Engineer: A methionine lies at the heart of this site, on a helix beside an exposed strand edge. The target is a MaoC-like domain-containing protein from Pseudonocardiaceae, and the design is a 73-residue minibinder.

Target: MSADEILPEWALAEVDPEKMKVLALLLADPNPLHFDPAVAPRLGVAERPVNQGPSNMAMLVNLLRAAYPRGRLRRLTVQLRGSVVAGQSVRATGRVTGRERQGATETVRCEVALEVDGGRLVLSGEAEVEVPVVASG

Starting binder: SVEISLSDLRNEVGVDDPIAVDIAILRFISRAWREVEENADEDDEDDGEFTIDNDDDDGDDLLEDAFFLLLRV

A model of the two together, with the target as the first chain:
């Protein structure tokens, strides 16, 4: 399988449990799994708090914004594969799978993924980004 | 699976304050995400799939604006 156009990687060395507390307030998500360090171990699901799903998805948005700073994200579909735990490193990757010109814009279709630590998938999916056509020399 | 239309959501919020709109969108996304997670834990045929469709053609970047607020936290 040949690598087509690969998007610049977006990575975060450590998911911050203190930001997760702020996100719980912003998102109005009261589930203590996201901020109470005793809850995930008591439930047997993780050693530390579990990151909010919308935060994981935002990491894919970061990837796409860095790759297409003038683009407009038209559609993002993800499959929920796993969780991110506070303190883990995460990596968002993507590759272009298709392009379609539509007048002054081009729709770029990408496969995207979010992984933790040793490559365990958290999210996988597909995005459509509408990018202005730029005359290239 | 769950699919969210941002143009429908913006019309239902009905306020002009851009920050209030962003927060409302993020909270709706958060509630919908929890619904997907609950279904993914069940032994049924729904896979844990979540789609956001930025289908508004008026030039607003609702998706990016809302996630930009979340990422600035």
């Amino acid at each position: 399988m040949s690598a087509d156009e690969i998007l610049p990687e977006w990575a975060l060395a450590e998911v911050d449990p203190e930001k997760m507390k702020v996100l719980a307030l912003l998102l109005a998500d009261p589930n203590p799994l996201h901020f109470d360090p005793a809850v995930a171990p008591r439930l047997g699901v993780a050693e530390r708090p579990v990151n909010q799903g919308p935060s994981n998805m935002a990491m894919l948005v970061n990837l796409l914004r860095a790759a297409y700073p003038r683009g407009r994200l038209r559609r993002l579909t993800v499959q929920l594969r796993g969780s991110v735990v506070a303190g883990q490193s995460v990596r968002a990757t993507g590759r272009v799978t298709g392009r379609e010109r539509q007048g002054a814009t081009e729709t770029v279709r990408c496969e995207v993924a979010l992984e933790v630590d040793g490559g365990r998938l958290v999210l996988s999916g597909e995005a459509e980004v509408e990018v202005p056509v730029v005359a290239s020399g | 699976s769950v699919e969210i239309s941002l143009s429908d959501l913006r019309n239902e919020v009905g306020v002009d304050d851009p920050i209030a709109v962003d927060i409302a969108i993020l909270r709706f996304i958060s509630r919908a995400w929890r619904e997907v997670e609950e279904n993914a834990d069940e032994d049924d045929e729904d896979d844990g799939e979540f789609t956001i469709d930025n289908d508004d053609d008026d030039g607003d970047d609702l998706l990016e604006d809302a996630f930009f607020l979340l990422l600035r936290v």

Analyst: That is the target's Met57. Every structure and verdict here is computed, and none reflects a measured affinity. Mutations are always in the binder, while residues with three-letter names belong to the target unless we say otherwise.

Engineer: What about R27V/R34K/D57R? The arginines in the binder's second helix hydrogen-bond to the Leu25 and Leu26 backbone and pair with Asp29, respectively. The loop aspartate pairs with Arg74.

Analyst: The predicted loss is large, with no reliable pose to inspect. Valine cannot make those side-chain hydrogen bonds, and a new arginine may repel Arg74.

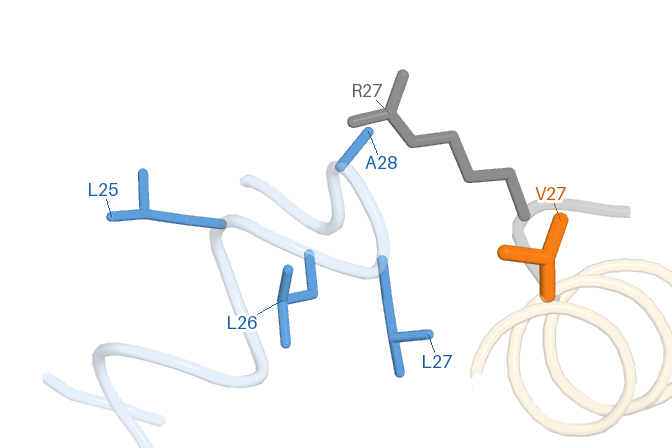
R27V near target Leu25, Leu26, Leu27 and Ala28, with the old side chain gray, the new one orange and target residues blue. In every panel, a dashed line is a polar contact in that particular model; the text counts only contacts that most of the models share.

Engineer: And R34N/I52L/L63V? The old residues meet Asp29, Met57 and Leu73, in that order.

Analyst: The prediction is level. Asparagine hydrogen-bonds to Asp29, leucine keeps Met57, and valine lets go of Leu73. That salt bridge seems replaceable.

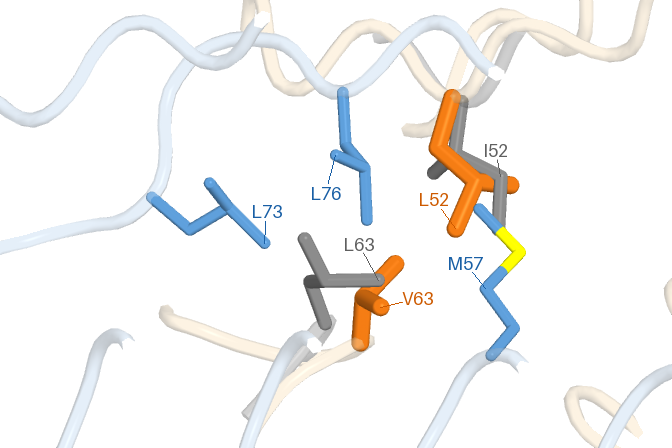
I52L/L63V with target Met57, Leu73 and Leu76.

Engineer: D57E/D61E/L63K changes the loop partners of Arg74 and Arg72, plus the leucine against Leu73.

Analyst: It comes out behind in the prediction. None of the replacements holds a steady contact, and the loop loses a backbone bond to Arg72. The losses may add up.

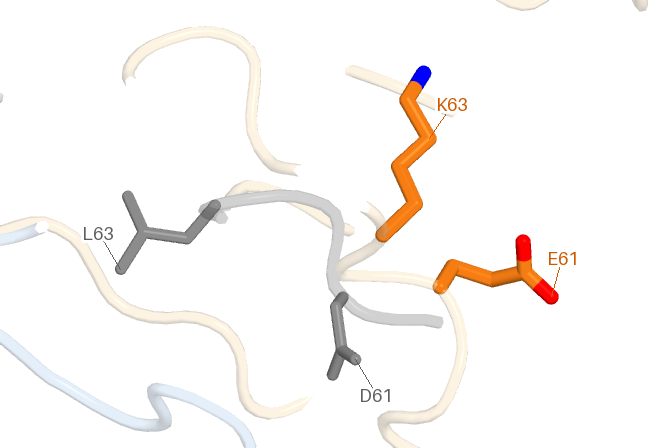
L63K/D61E, with the old binder overlaid on the new pose and no target residue near enough to draw.

Engineer: W33L/R34M/E37I? The tryptophan covers Gly53, Pro54, Met57, Val78, Leu80 and Leu123; the others touch Asp29 and Leu80.

Analyst: It is a predicted draw. Leucine gives up Val78 and Leu123, while methionine and isoleucine keep their partners. The binder's Phe50 now rests against Val78, perhaps compensating.

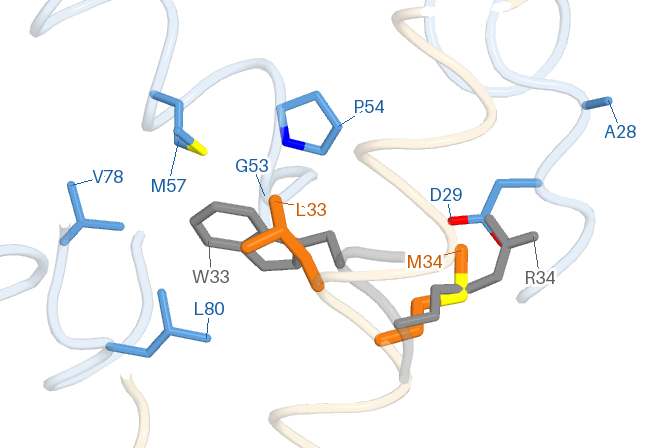
W33L/R34M among target Asp29, Pro54, Met57, Val78 and Leu80.

Engineer: In S30V/D53S/D55Y, the serine touches Leu27, the first aspartate pairs with Arg75, and the second grazes Arg74.

Analyst: Little change is expected. Valine adds Asp29, serine still touches Arg75, and tyrosine lies against Arg74 and bonds to Glu128. Backbone bonds to Leu25 and Leu73 disappear, possibly cancelling the additions.

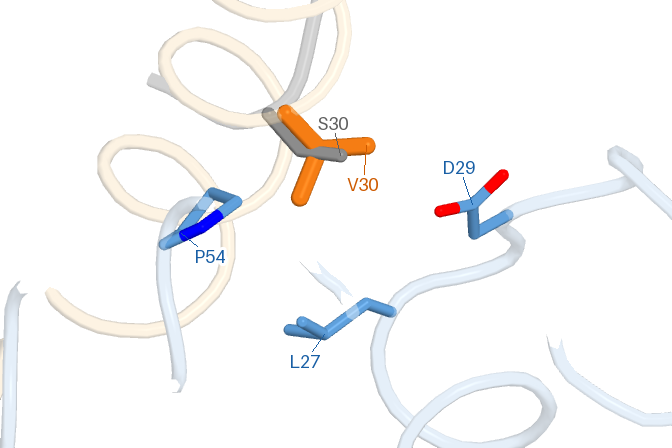
S30V beside target Leu27, Asp29 and Pro54.

Engineer: D56P/E64F/L71F? The aspartate's backbone bonds to Arg72, the glutamate meets Arg65 and Leu73, and the leucine touches Ala58 and Asn62.

Analyst: Again the prediction hardly moves. Proline contacts Arg74, the first phenylalanine spreads over Val61, Arg65, Arg72 and Leu73, and the second reaches Trp10. Lost polar contacts may offset that packing.

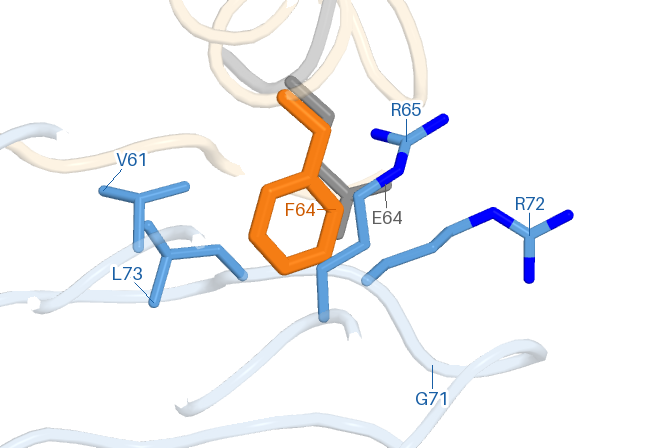
E64F with target Val61, Arg65, Arg72 and Leu73.

Engineer: D53V/F68D replaces the strand's partner for Arg75 and a third-helix phenylalanine that only brushes Arg65.

Analyst: This is a predicted gain and becomes the incumbent. Valine lies along Arg75, and aspartate forms a salt bridge with Arg65. Valine's preference for strands and the new charge pair could each contribute.

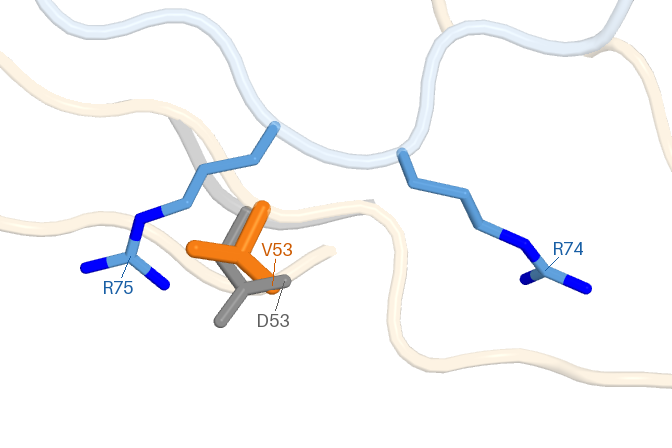
D53V beside target Arg74 and Arg75.

Engineer: On that incumbent, I52V/D61N/F67L? The isoleucine touches Met57, the aspartate now just skims Arg72, and the phenylalanine covers Met57, Ala58 and Val61.

Analyst: It comes out ahead in the prediction and is carried forward. Valine packs against Leu76, asparagine bonds to the Gly71 backbone, and leucine keeps the ring's partners. The third helix may settle better, adding contacts with Leu27 and Met59, although the binder's Asp68 loses its salt bridge.

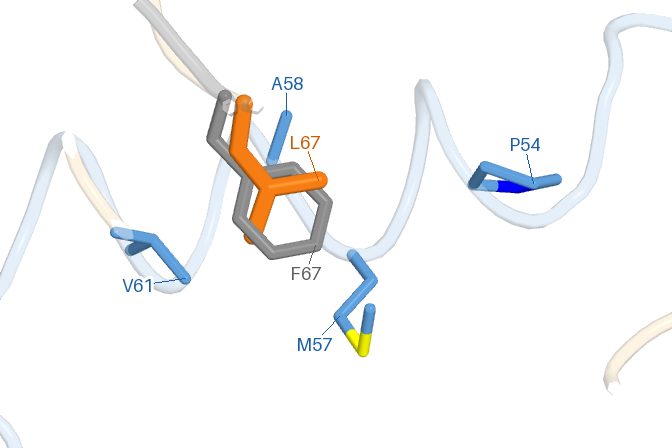
F67L against target Pro54, Met57, Ala58 and Val61.

Engineer: N39D/N61D/D65L? The first asparagine has no lasting contact, the second holds Gly71, and the aspartate pairs with Arg65.

Analyst: This is expected to hurt. Position 39 stays uninvolved, 61 only grazes the target, and leucine finds no partner. The lost hydrogen bond and salt bridge are both plausible causes.

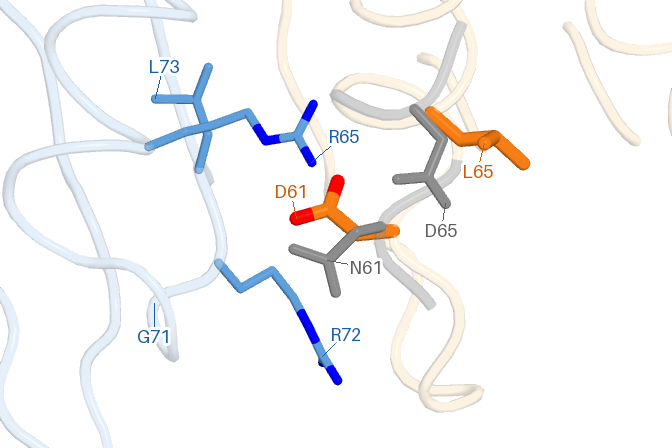
N61D/D65L near target Arg65, Gly71, Arg72 and Leu73.

Engineer: In S30Y/L70S, the serine touches Leu27, and the leucine sits among Leu23, Leu26, Leu27 and Pro54.

Analyst: It falls far behind in the prediction. Tyrosine adds hydrogen bonds to Asp29 and His34, but the new serine retains only Leu23. Vacating a hydrophobic patch is probably costly, and the tyrosine may also crowd its neighbours.

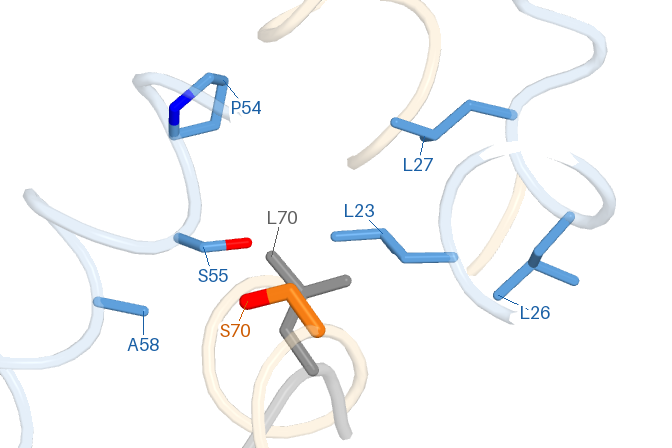
L70S with target Leu23, Leu26, Leu27 and Pro54.

Engineer: L26M/I29L/V53I? These binder positions rest on Leu26, Pro54 and Arg75, respectively.

Analyst: The mutant is expected to hurt badly. Methionine and isoleucine keep their partners, while leucine barely reaches Pro54 and the bond to Gly71 goes. Such modest shifts don't explain so large a drop.

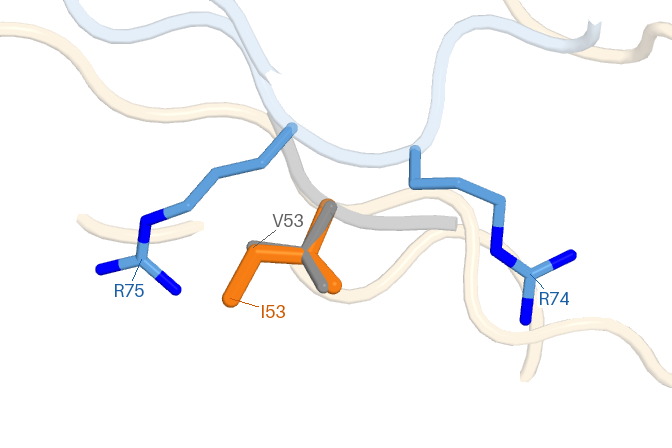
V53I beside target Arg74 and Arg75.

Engineer: G48A/D65S alters a glycine whose backbone bonds to Leu80 and the aspartate paired with Arg65.

Analyst: That gives a predicted loss. Alanine keeps the bond and adds packing on Leu80, but serine makes no steady contact. Both mutants replacing the binder's Asp65 fall behind, hinting that its charge helps here, though neither isolates it.

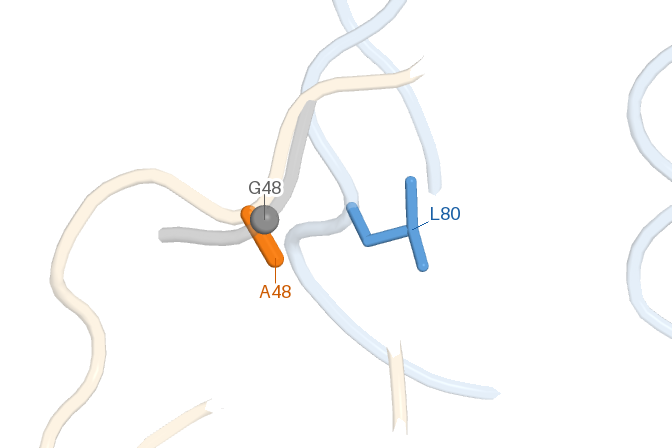
G48A next to target Leu80.

Engineer: G14K/R27Q/S30N? The glycine is uninvolved, the arginine bonds to the Leu25 and Leu26 backbone, and the serine touches Leu27.

Analyst: It ties with the incumbent in the prediction. Lysine stays uninvolved, glutamine keeps the Leu26 bond, and asparagine bonds to Asp29. A neutral hydrogen-bond donor may suffice at position 27.

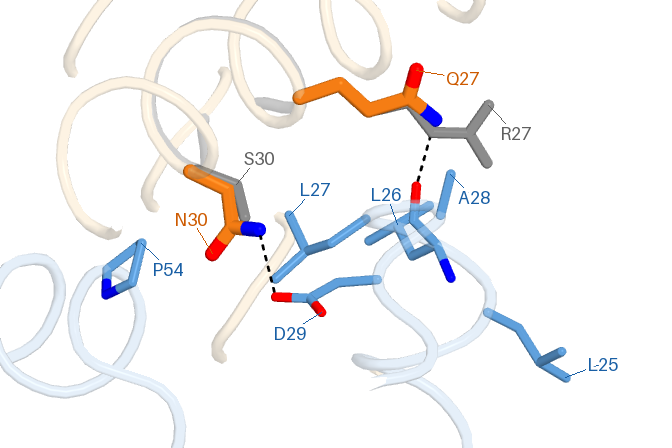
R27Q/S30N along target Leu25 to Asp29, with Pro54.

Engineer: R34K/E49I/E64S? The arginine pairs with Asp29, the first glutamate meets Thr77 and Gln79, and the second spans Val61, Arg65 and Leu73.

Analyst: The prediction puts it behind. Lysine preserves the salt bridge, but isoleucine loses Thr77 and the hydrogen bond to Gln79, and serine keeps only Arg65. Since phenylalanine is tolerated at 64, reach may matter more there than charge.

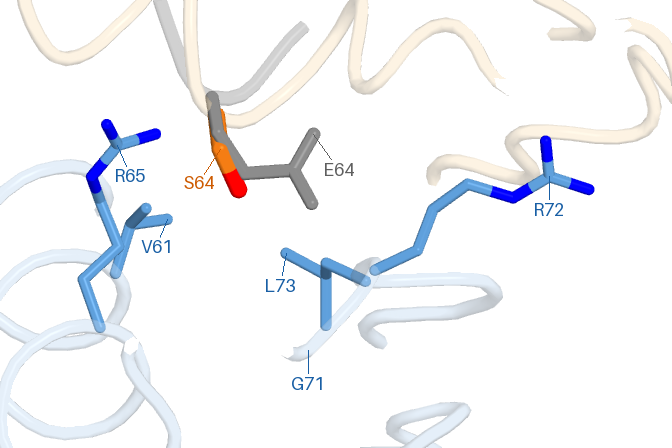
E64S near target Val61, Arg65 and Leu73.

Engineer: N54D/L67F/L71M? The asparagine lies against Arg74, the first leucine covers Met57, Ala58 and Val61, and the second touches Ala58, Met59 and Asn62.

Analyst: These are expected to help, and the mutant takes over as incumbent. Aspartate keeps the backbone bonds to Arg74 and adds a salt bridge with Arg72. Phenylalanine covers the same patch, and methionine reaches Trp10 while its backbone bonds to Lys19. Better charge matching and a longer reach may both count.

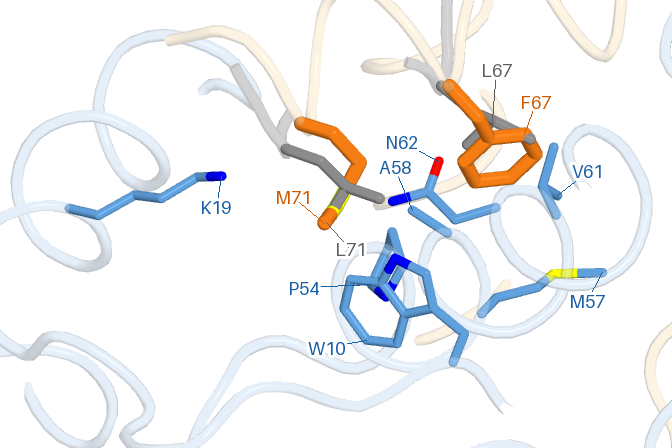
L71M/L67F among target Trp10, Lys19, Met57, Ala58, Val61 and Asn62.

Engineer: R34L/E45D replaces the partner of Asp29 and a loop glutamate with no regular contact.

Analyst: A loss is predicted. Leucine leaves Asp29, and aspartate merely brushes Gln79. Asparagine and methionine at 34 both stay in touch with Asp29 in level mutants, so some contact may matter more than the charge.

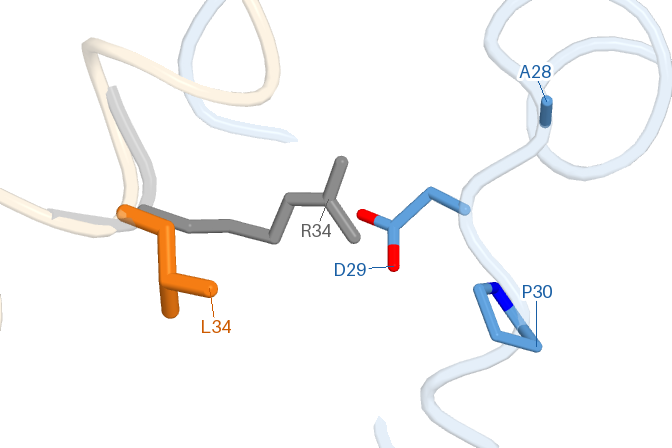
R34L near target Ala28, Asp29 and Pro30.

Engineer: Which design is best overall?

Analyst: The incumbent, carrying I52V/D53V/N54D/D61N/F68D/L71M, with phenylalanine restored at 67. It comes out far ahead of the start, with a confidently predicted interface.

Final binder: SVEISLSDLRNEVGVDDPIAVDIAILRFISRAWREVEENADEDDEDDGEFTVVDDDDDGDNLLEDAFDLLMRV

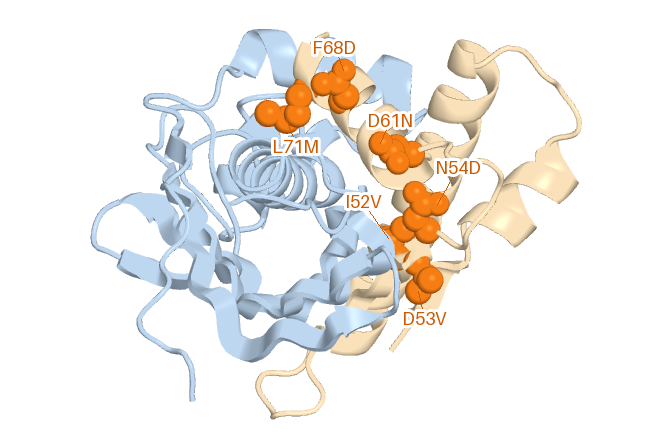
The final complex, with the target pale blue, the binder pale orange and side chains that differ from the start as orange spheres.

Engineer: So what does this target want?

Analyst: The predictions favor a strand, binder positions 48 to 54, whose backbone pairs with the target from Arg74 to Leu80, with valines at 52 and 53. They favor acids at 54, 64 and 68 facing Arg72 and Arg65. Hydrophobic side chains at binder positions 33, 50 and 67 surround Met57, leucine at 70 covers Leu23 and Pro54, and methionine at 71 reaches Trp10. Position 27 suits a hydrogen-bond donor, and 34 a side chain that engages Asp29.

They disfavor mutants that put serine at 64 or 70, remove the acid at 65, add positive charge near the target's arginines, or reshape 26, 29 and 53 together. Because the mutations come in groups, each single-position preference remains an inference.